Editing a nanobody against a nickel-type superoxide dismutase maturation protease

The target is the nickel-type superoxide dismutase maturation protease from Blastocatellia: MNGTLRKSTWQERLRFYSGFYFGFPRLRQLKIQGNSMSPTIEDGEIVLYVPRVEVKVGDIVLMPHPFKKSVKIVKRLSEIHPGGRLTLVGDNPAESTDSRTFGTISINSVQGRIECKW

The starting nanobody, numbered sequentially rather than by an antibody scheme, is: EVQLVESGGGLVQTGDSLRLSCAASGSISDFYIVAWFRQAPGKQRELVARVAIDGSLLYADFAKVRFTISRDTAKQTVYLQMSSLRPEDTAVYYCAVDRNDRSYWGQGTQVTVSS

A model of the two together, with the target as the first chain:
């Protein structure tokens, strides 16, 4: 498990603010709730993500909860299977509900990739 | 905020049945997923069975025929009915729930199956 998520650079923060101010941000902000990605991302931390991008094994991805679509979850992409099925795991297995519980998820459900924490 | 207490474990013989219970503080009707996991000595924790809020079920291959997960919302309790127990089922069994993408776990109950 990767135990850290890099912090944003000053250039990324400037790009986030300028994009937000002008209405076309490439990076988006998300406040993390829960401990499923601890210690990589702690409860209450703010992260930046890129919406609608290609993902690869090892990426941290944003998607809707499979049984409550209004709830967003953030998990690590552990495996990509034939037919675009994903195995997702939290970095904190003791406190993560993920593919070990809910099974594989369609790649079409991915809404973004986490790049860094603020 | 959610407390889970497992009970019903113990020492049994091969071929016996055993029902595990998991009492939850608060309403279990709001849990997106309710699950049983187990961890045998020297092994990683593994899913036994889960039921989602929409009623969908998932069982591990070893459990599909012999184990049944269920919920009783009136008693705020989750059950795991185990039958035809084998020595390889020896493990600590954990109840787990998912609510608002937060996981809550019990302390576990020991099941030991003698040959």
């Amino acid at each position: 498990m990767n135990g850290t998520l890099r912090k944003s650079t000053w250039q990324e923060r400037l790009r986030f603010y300028s994009g937000f101010y002008f209405g076309f941000p490439r990076l988006r902000q998300l406040k993390i709730q829960g401990n499923s990605m601890s210690p990589t991302i702690e409860d209450g931390e703010i992260v930046l993500y890129v919406p609608r991008v290609e993902v690869k094994v090892g990426d941290i991805v944003l998607m809707p909860h499979p049984f409550k679509k209004s709830v967003k979850i953030v998990k690590r992409l552990s495996e990509i299977h034939p037919g675009g099925r994903l195995t997702l795991v939290g970095d904190n297995p003791a406190e993560s509900t993920d593919s070990r519980t809910f099974g594989t998820i369609s790649i079409n459900s991915v809404q973004g990739r986490i790049e860094c924490k603020w | 905020e959610v407390q889970l207490v497992e009970s019903g474990g113990g020492l049994v013989q091969t071929g016996d049945s055993l029902r595990l219970s998991c009492a939850a503080s608060g309403s279990i009707s709001d849990f997106y997923i309710v699950a049983w996991f187990r961890q045998a000595p020297g092994k990683q924790r593994e899913l036994v069975a889960r039921v989602a809020i929409d009623g969908s079920l998932l069982y591990a291959d070893f459990a599909k025929v012999r184990f049944t997960i269920s919920r009783d919302t009136a008693k705020q309790t989750v059950y795991l009915q185990m039958s035809s127990l084998r020595p390889e089922d020896t493990a600590v069994y954990y109840c787990a729930v998912d609510r608002n993408d937060r996981s809550y776990w019990g302390q576990g109950t020991q099941v030991t199956v003698s040959s």

All structures here are computed rather than measured, so every effect on binding is a prediction.

Does Ser103→Glu, in the binder's CDR3, improve predicted affinity? No, predicted affinity drops sharply. Ser103 hydrogen-bonds to the backbone of target Glu95 and Thr97 and to the Thr97 side chain, whereas the variant has no reliable binding pose. Glutamate probably loses these short bonds while bringing negative charge up to target Glu95.

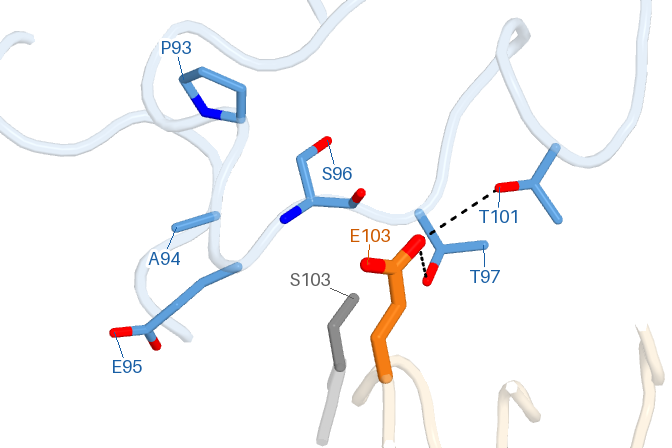
Ser103→Glu is shown with the old side chain gray, the new one orange and target residues, including Glu95 and Thr97, blue. These views use one predicted model apiece and draw its polar contacts as dashes; the description keeps to bonds found in a majority of the models.

Is the variant with Tyr32→Pro in CDR1 and Leu58→Phe in CDR2 predicted to be the better binder? No, it is predicted far worse than the start. Tyr32 rests against target His65, Lys68 and Val71, and Leu58 grazes target Thr101 and Gly103. The variant cannot be placed with confidence. Proline may distort CDR1, but neither edit can be blamed alone.

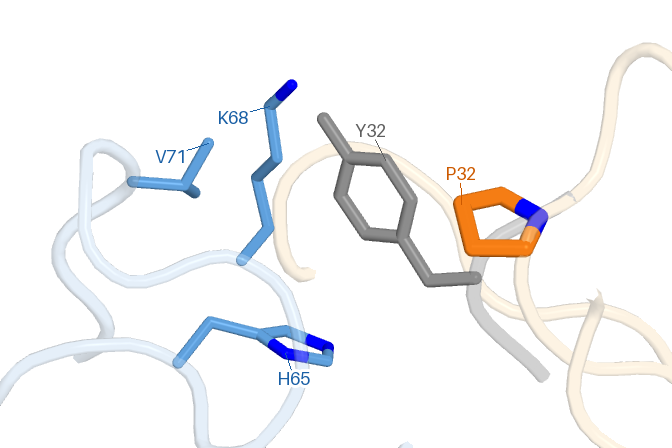
Tyr32→Pro is overlaid on the earlier pose beside target His65, Lys68 and Val71.

Is Leu58→Lys something I'd regret ordering, binding-wise? No, it improves predicted binding, and this variant becomes the incumbent. Like leucine, lysine only brushes target Thr101 and Gly103, while binder Arg102 gains contact with target Gly34. A polar side chain may suit this edge of the interface, though the local contacts do not explain the gain.

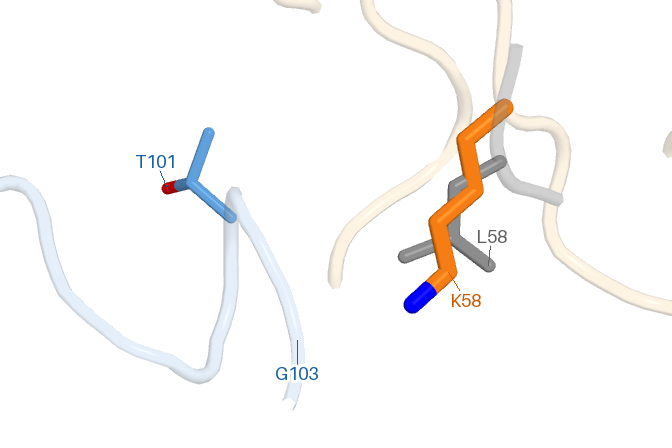
Leu58→Lys appears near target Thr101 and Gly103.

Could you tell me whether Ser56→Phe, in CDR2, improves on the incumbent? No, modeled affinity falls steeply. Serine lies just within reach of target Phe67. Although two aromatic rings can pair well, no dependable complex emerges, suggesting that a bulky ring is hard to accommodate here.

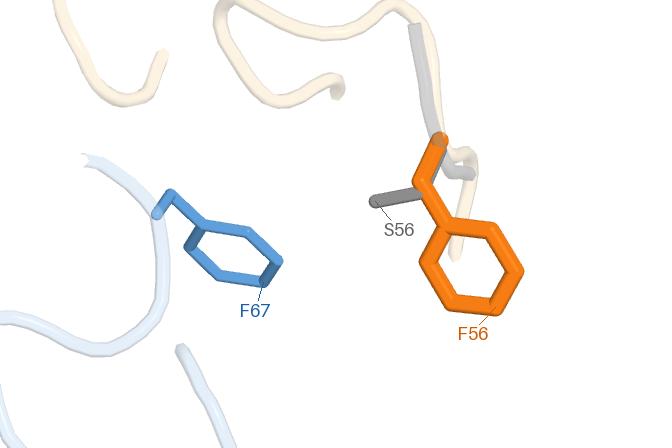
Ser56→Phe appears beside target Phe67.

Do Tyr32→Gly and, in CDR2, Ile53→Leu make a better binder? No, the pair is predicted much worse. Tyr32 covers target His65, Lys68 and Val71, and Ile53 meets target Phe67, but the variant's placement is uncertain. Glycine removes a side chain and leucine shifts a branch point, so either could spoil the fit.

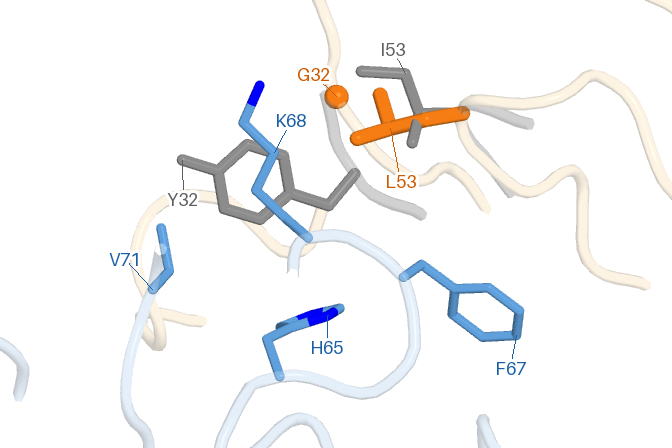
Tyr32→Gly and Ile53→Leu are overlaid on the earlier pose with target His65, Phe67, Lys68 and Val71.

Would I regret ordering Ile33→Tyr in CDR1? Probably; predicted binding gets far worse. Ile33 nestles among target His65, Phe67, Thr101 and Phe102, and with tyrosine there is no convincing pose. This largely aromatic patch seems to suit a compact hydrophobic side chain better than a long, polar-tipped ring.

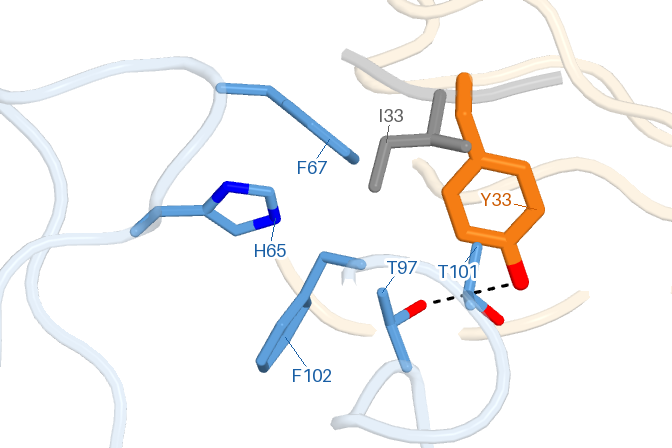
Ile33→Tyr is drawn with target His65, Phe67, Thr101 and Phe102.

Do the CDR3 edits Asn100→Asp and Ser103→Leu improve affinity? Yes, predicted affinity improves, and both join the incumbent. Binder residue 100 has no stable target contact before or after. Leu103 trades serine's hydrogen bonds for packing against target Glu95 and Ser96, and binder Arg50 gains a hydrogen bond to the backbone of target Phe102. These contacts may repay the lost bonds, but neither edit earns separate credit.

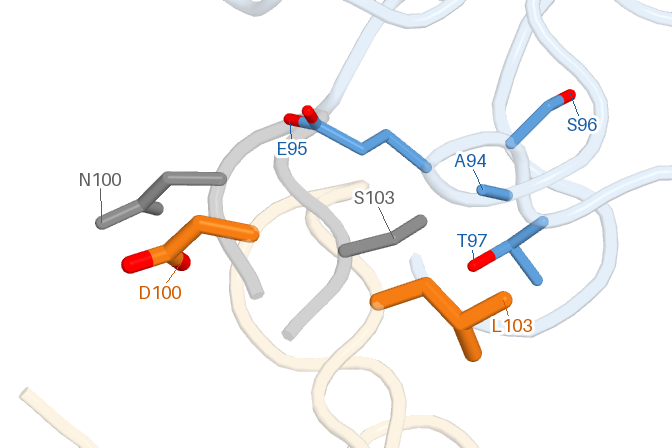
Ser103→Leu and Asn100→Asp appear with target Ala94, Glu95, Ser96 and Thr97.

Is the Asp101→Glu variant predicted to be the better binder? No, it is predicted worse. Either acid at this CDR3 position lies against target Ile73 and forms a salt bridge with target Lys75, so the contacts do not explain the loss. The longer chain may pay more to hold the same geometry.

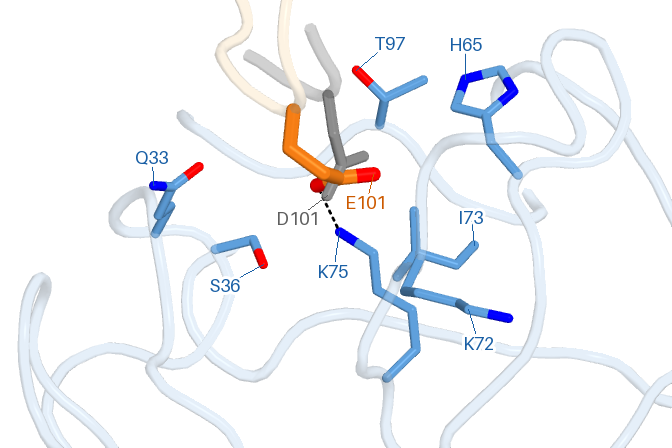
Asp101→Glu is shown among target residues including Ile73 and Lys75.

Would I regret ordering Asp101→Leu with Leu103→Tyr? Probably; computed binding is much weaker, and no trustworthy pose remains. Leucine cannot replace Asp101's salt bridge to target Lys75, and tyrosine may crowd the place where Leu103 meets target Glu95 and Ser96. Their effects cannot be separated here.

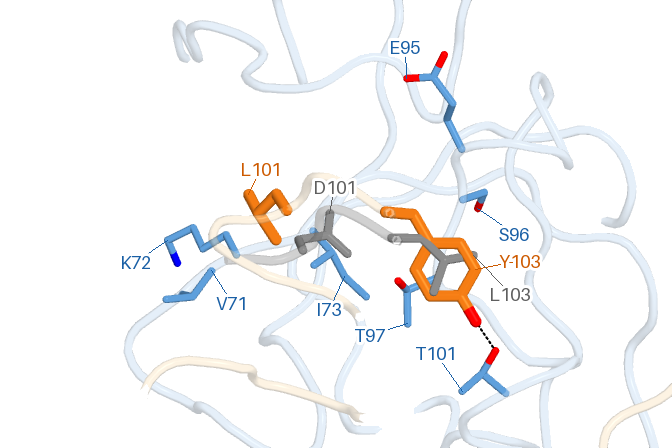
Asp101→Leu and Leu103→Tyr appear with target residues including Ile73, Glu95 and Ser96.

Does Tyr32→Trp raise affinity? No, predicted affinity is about steady, and the incumbent keeps tyrosine. Both rings contact target His65, Lys68 and Val71. Target Glu95 gains a salt bridge with binder Arg102 and a backbone hydrogen bond with binder Leu103, showing that added contacts need not bring a net benefit.

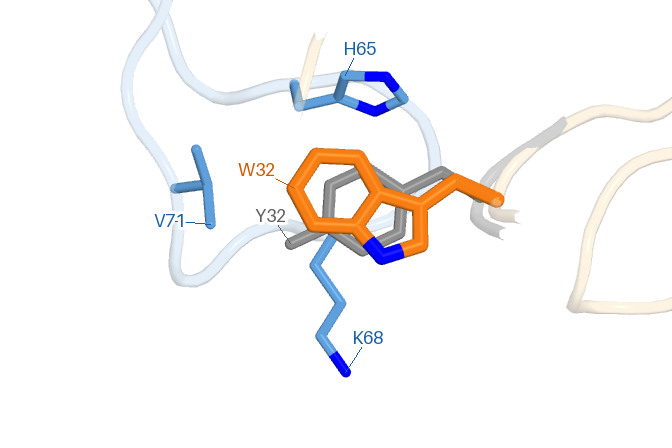
Tyr32→Trp is drawn beside target His65, Lys68 and Val71.

Is the variant with Ala52→Tyr, in CDR2, and Leu103→His the better binder? No, it is predicted far worse. Ala52 sits against target Phe67 and Leu103 against target Glu95 and Ser96, whereas the variant finds no clear pose. Tyrosine may overfill alanine's space, though histidine could also contribute.

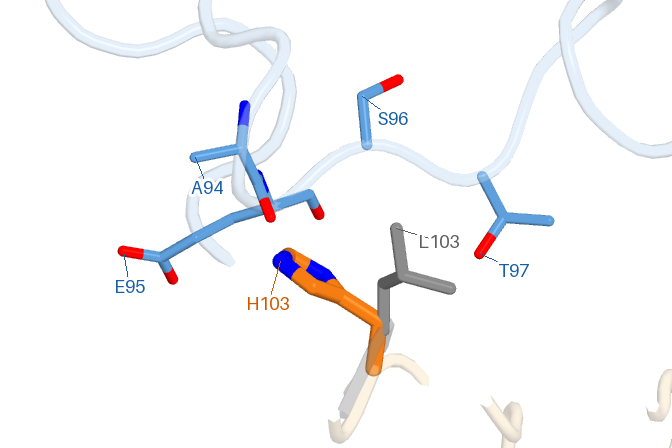
Leu103→His is overlaid on the earlier pose near target Ala94, Glu95, Ser96 and Thr97.

Are the CDR2 edits Arg50→Lys and Ser56→Gly an order I'd regret? Probably; expected binding falls greatly, and the pose becomes uncertain. Arg50 touches target Phe67 and hydrogen-bonds to the backbone of target Thr101 and Phe102. Lysine keeps the charge but lacks the branched guanidinium that likely spans those sites. Glycine, replacing a serine that skims target Phe67, might also loosen the loop.

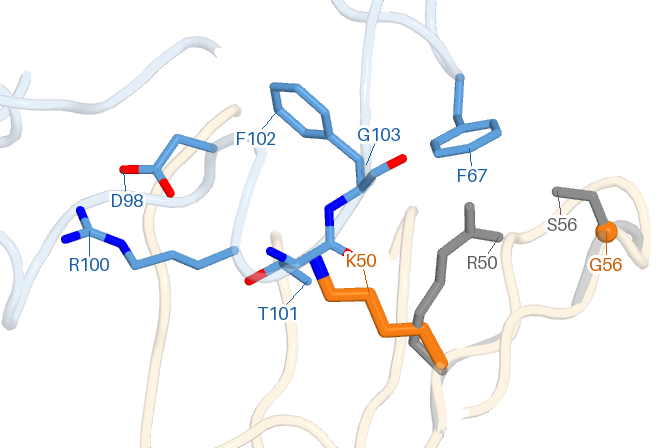
Arg50→Lys and Ser56→Gly are overlaid on the earlier pose with target Phe67, Thr101 and Phe102.

Can you tell me whether Tyr32→Leu improves affinity? Yes, modeled affinity improves, and the edit is carried forward. Leucine keeps contact with target His65 and Lys68 but gives up target Val71. Binder Asp100 now reaches that valine and forms a salt bridge with target Lys68, while binder Arg50 shifts its packing from target Phe67 to Thr101. The smaller side chain plausibly makes room for Asp100.

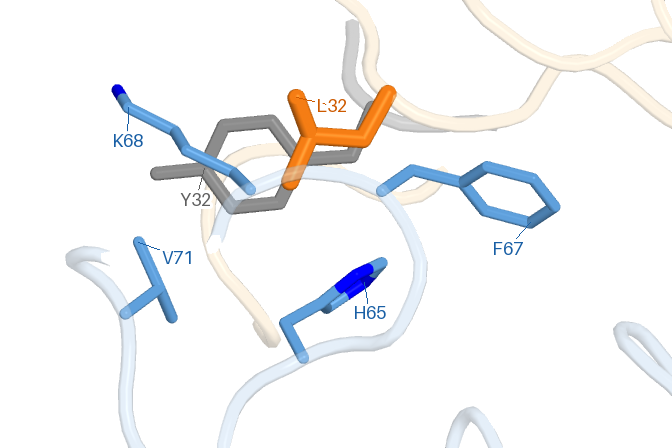
Tyr32→Leu appears with target His65, Phe67, Lys68 and Val71.

Is the Asp101→Ile variant predicted to beat this incumbent? No, it is predicted much worse. Isoleucine contacts target His65 and Val71 instead of Ile73, and the salt bridge to target Lys75 disappears. Binder Arg50 and Asp100 also lose packing on target Thr101 and Val71, respectively. Hydrophobic contact appears a poor substitute for the charge pair.

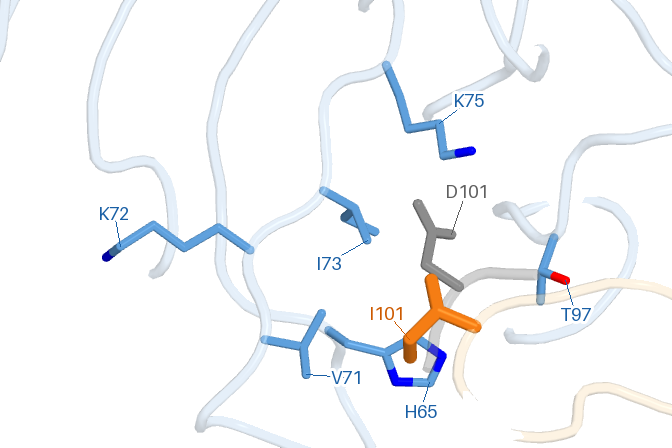
Asp101→Ile is shown with target His65, Val71, Ile73 and Lys75.

Is Leu103→Arg something I'd regret ordering? Probably; predicted binding gets far worse. Arginine leaves target Glu95 and Ser96 to hydrogen-bond with target Thr97 and Thr101. Meanwhile, hydrogen bonds vanish between binder Asp98 and target His65, and between framework Trp105 of the binder and the backbone of target Ala94. The long side chain seems to make its bonds at its neighbors' expense.

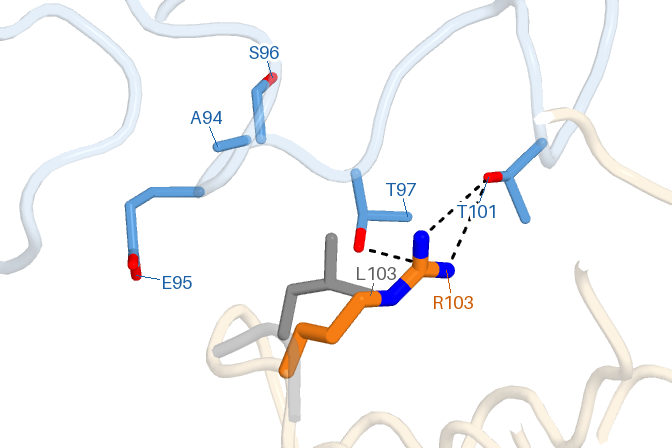
Leu103→Arg is drawn with target Ala94, Glu95, Ser96, Thr97 and Thr101.

Does Asp98→Glu, in CDR3, improve affinity? No, computed affinity drops sharply. Glutamate still bonds to target His65 and touches target Thr97, but loses the hydrogen bond to that threonine. Binder Asp100 also parts from target Lys68 and Val71, and binder Asp101 from target Ile73. The extra methylene probably displaces this stretch of the loop.

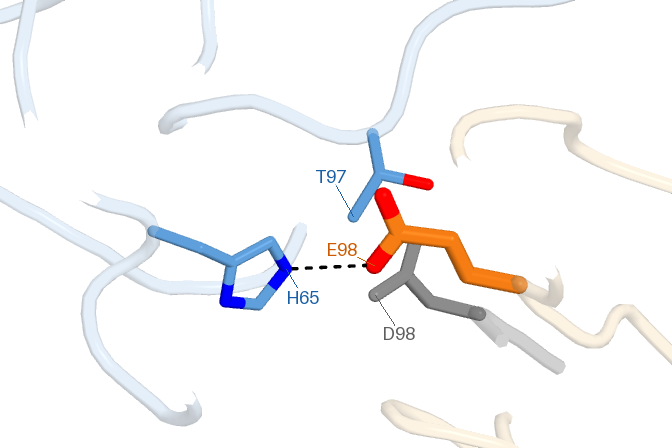
Asp98→Glu appears beside target His65 and Thr97.

Is the variant with Val34→Leu, in CDR1, the better binder? No, it is predicted comparable, so the incumbent stands. Neither side chain makes lasting contact with the target, which may explain the tolerance. Binder Arg50 regains contact with target Phe67, without evident benefit.

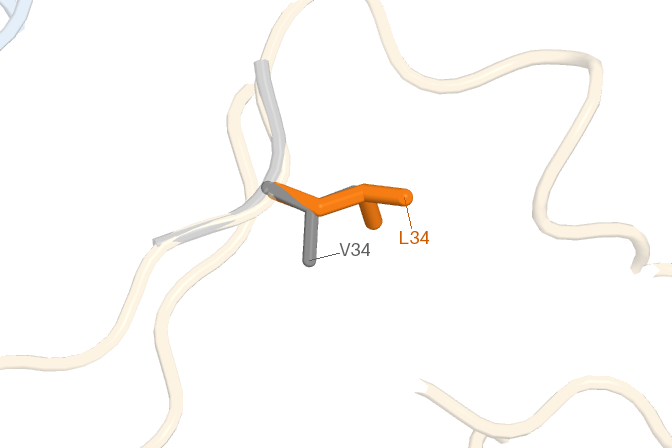
Val34→Leu is shown with no target residue close enough to draw.

Would I regret ordering Ile33→Leu with Asp98→Ser? Probably; modeled binding is far weaker. Leu33 keeps target Phe67 and Thr101 and adds Thr97, but loses His65 and Phe102. Ser98 bonds to target Thr97 but not His65, and binder Asp100 loses target Lys68 and Val71. Fresh packing by binder Phe37 and Ile53 does not compensate. Each edit gives up contact with target His65, so either may be responsible.

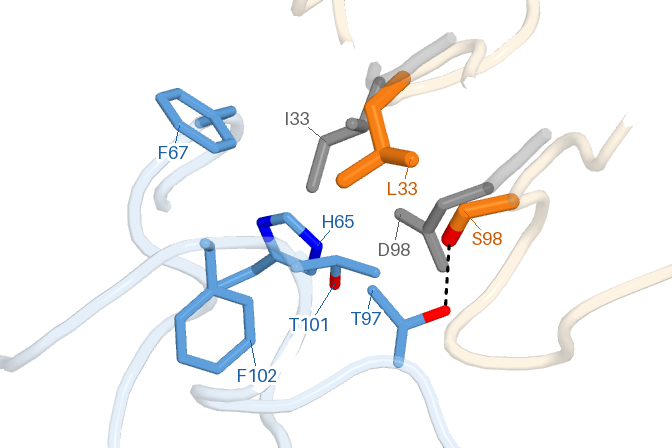
Ile33→Leu and Asp98→Ser appear with target His65, Phe67, Thr97, Thr101 and Phe102.

Does Ser56→Trp improve affinity? No, predicted affinity drops. Serine's glancing contact with target Phe67 gives way to a ring with no consistent target partner. Binder Arg50 also loses its packing on target Thr101 and its bond to the backbone of target Phe102, suggesting that bulk here disturbs CDR2.

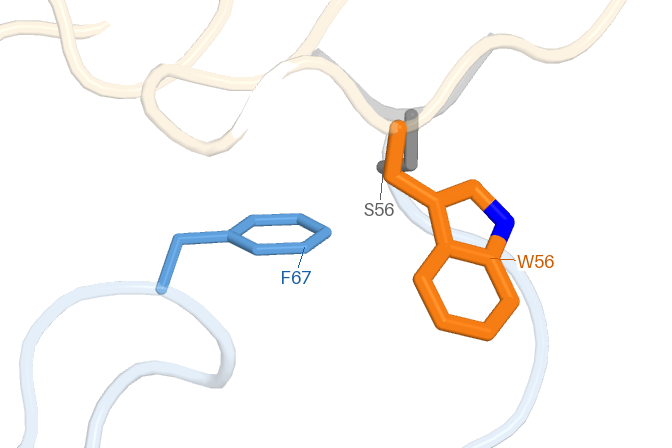
Ser56→Trp is drawn near target Phe67.

The best design overall carries Tyr32→Leu, Leu58→Lys, Asn100→Asp and Ser103→Leu. It is predicted to bind far better than the start, with a confidently modeled interface. Its sequence is: EVQLVESGGGLVQTGDSLRLSCAASGSISDFLIVAWFRQAPGKQRELVARVAIDGSLKYADFAKVRFTISRDTAKQTVYLQMSSLRPEDTAVYYCAVDRDDRLYWGQGTQVTVSS

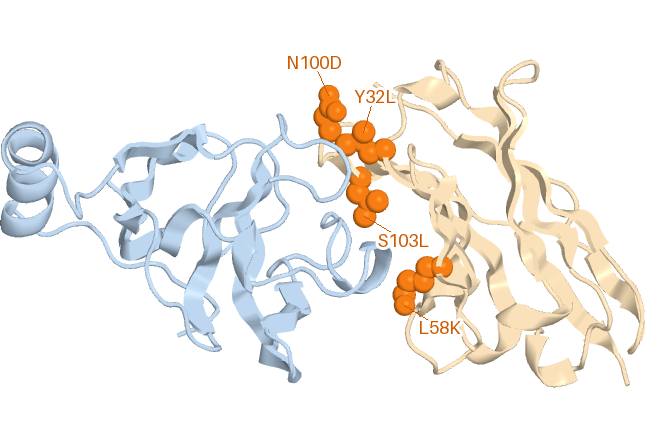
The final complex shows the target in pale blue, the binder in pale orange and the side chains that differ from the start as orange spheres.

The predictions favor compact hydrophobic side chains around target His65 and Phe67. Binder Ile33 contacts both and reaches target Thr101 and Phe102, with binder Ala52 and the polar Asp54 also bordering Phe67. At binder position 32, leucine does better than tyrosine or tryptophan. Binder Arg50 supplies hydrogen bonds to the target backbone, and lysine is preferred over leucine at the binder's peripheral position 58.

In CDR3, the predictions favor short acids: Asp98 for target His65 and Thr97, Asp101 for target Lys75, and Asp100 for target Lys68 once binder Leu32 is present. Binder Leu103 fits against target Glu95 and Ser96, while binder Trp105 bonds to the backbone of target Ala94. On the binder, the predictions argue against lengthening the acids at 98 or 101, making 101 hydrophobic, putting glutamate or arginine at 103, and adding large rings at 33 or 56.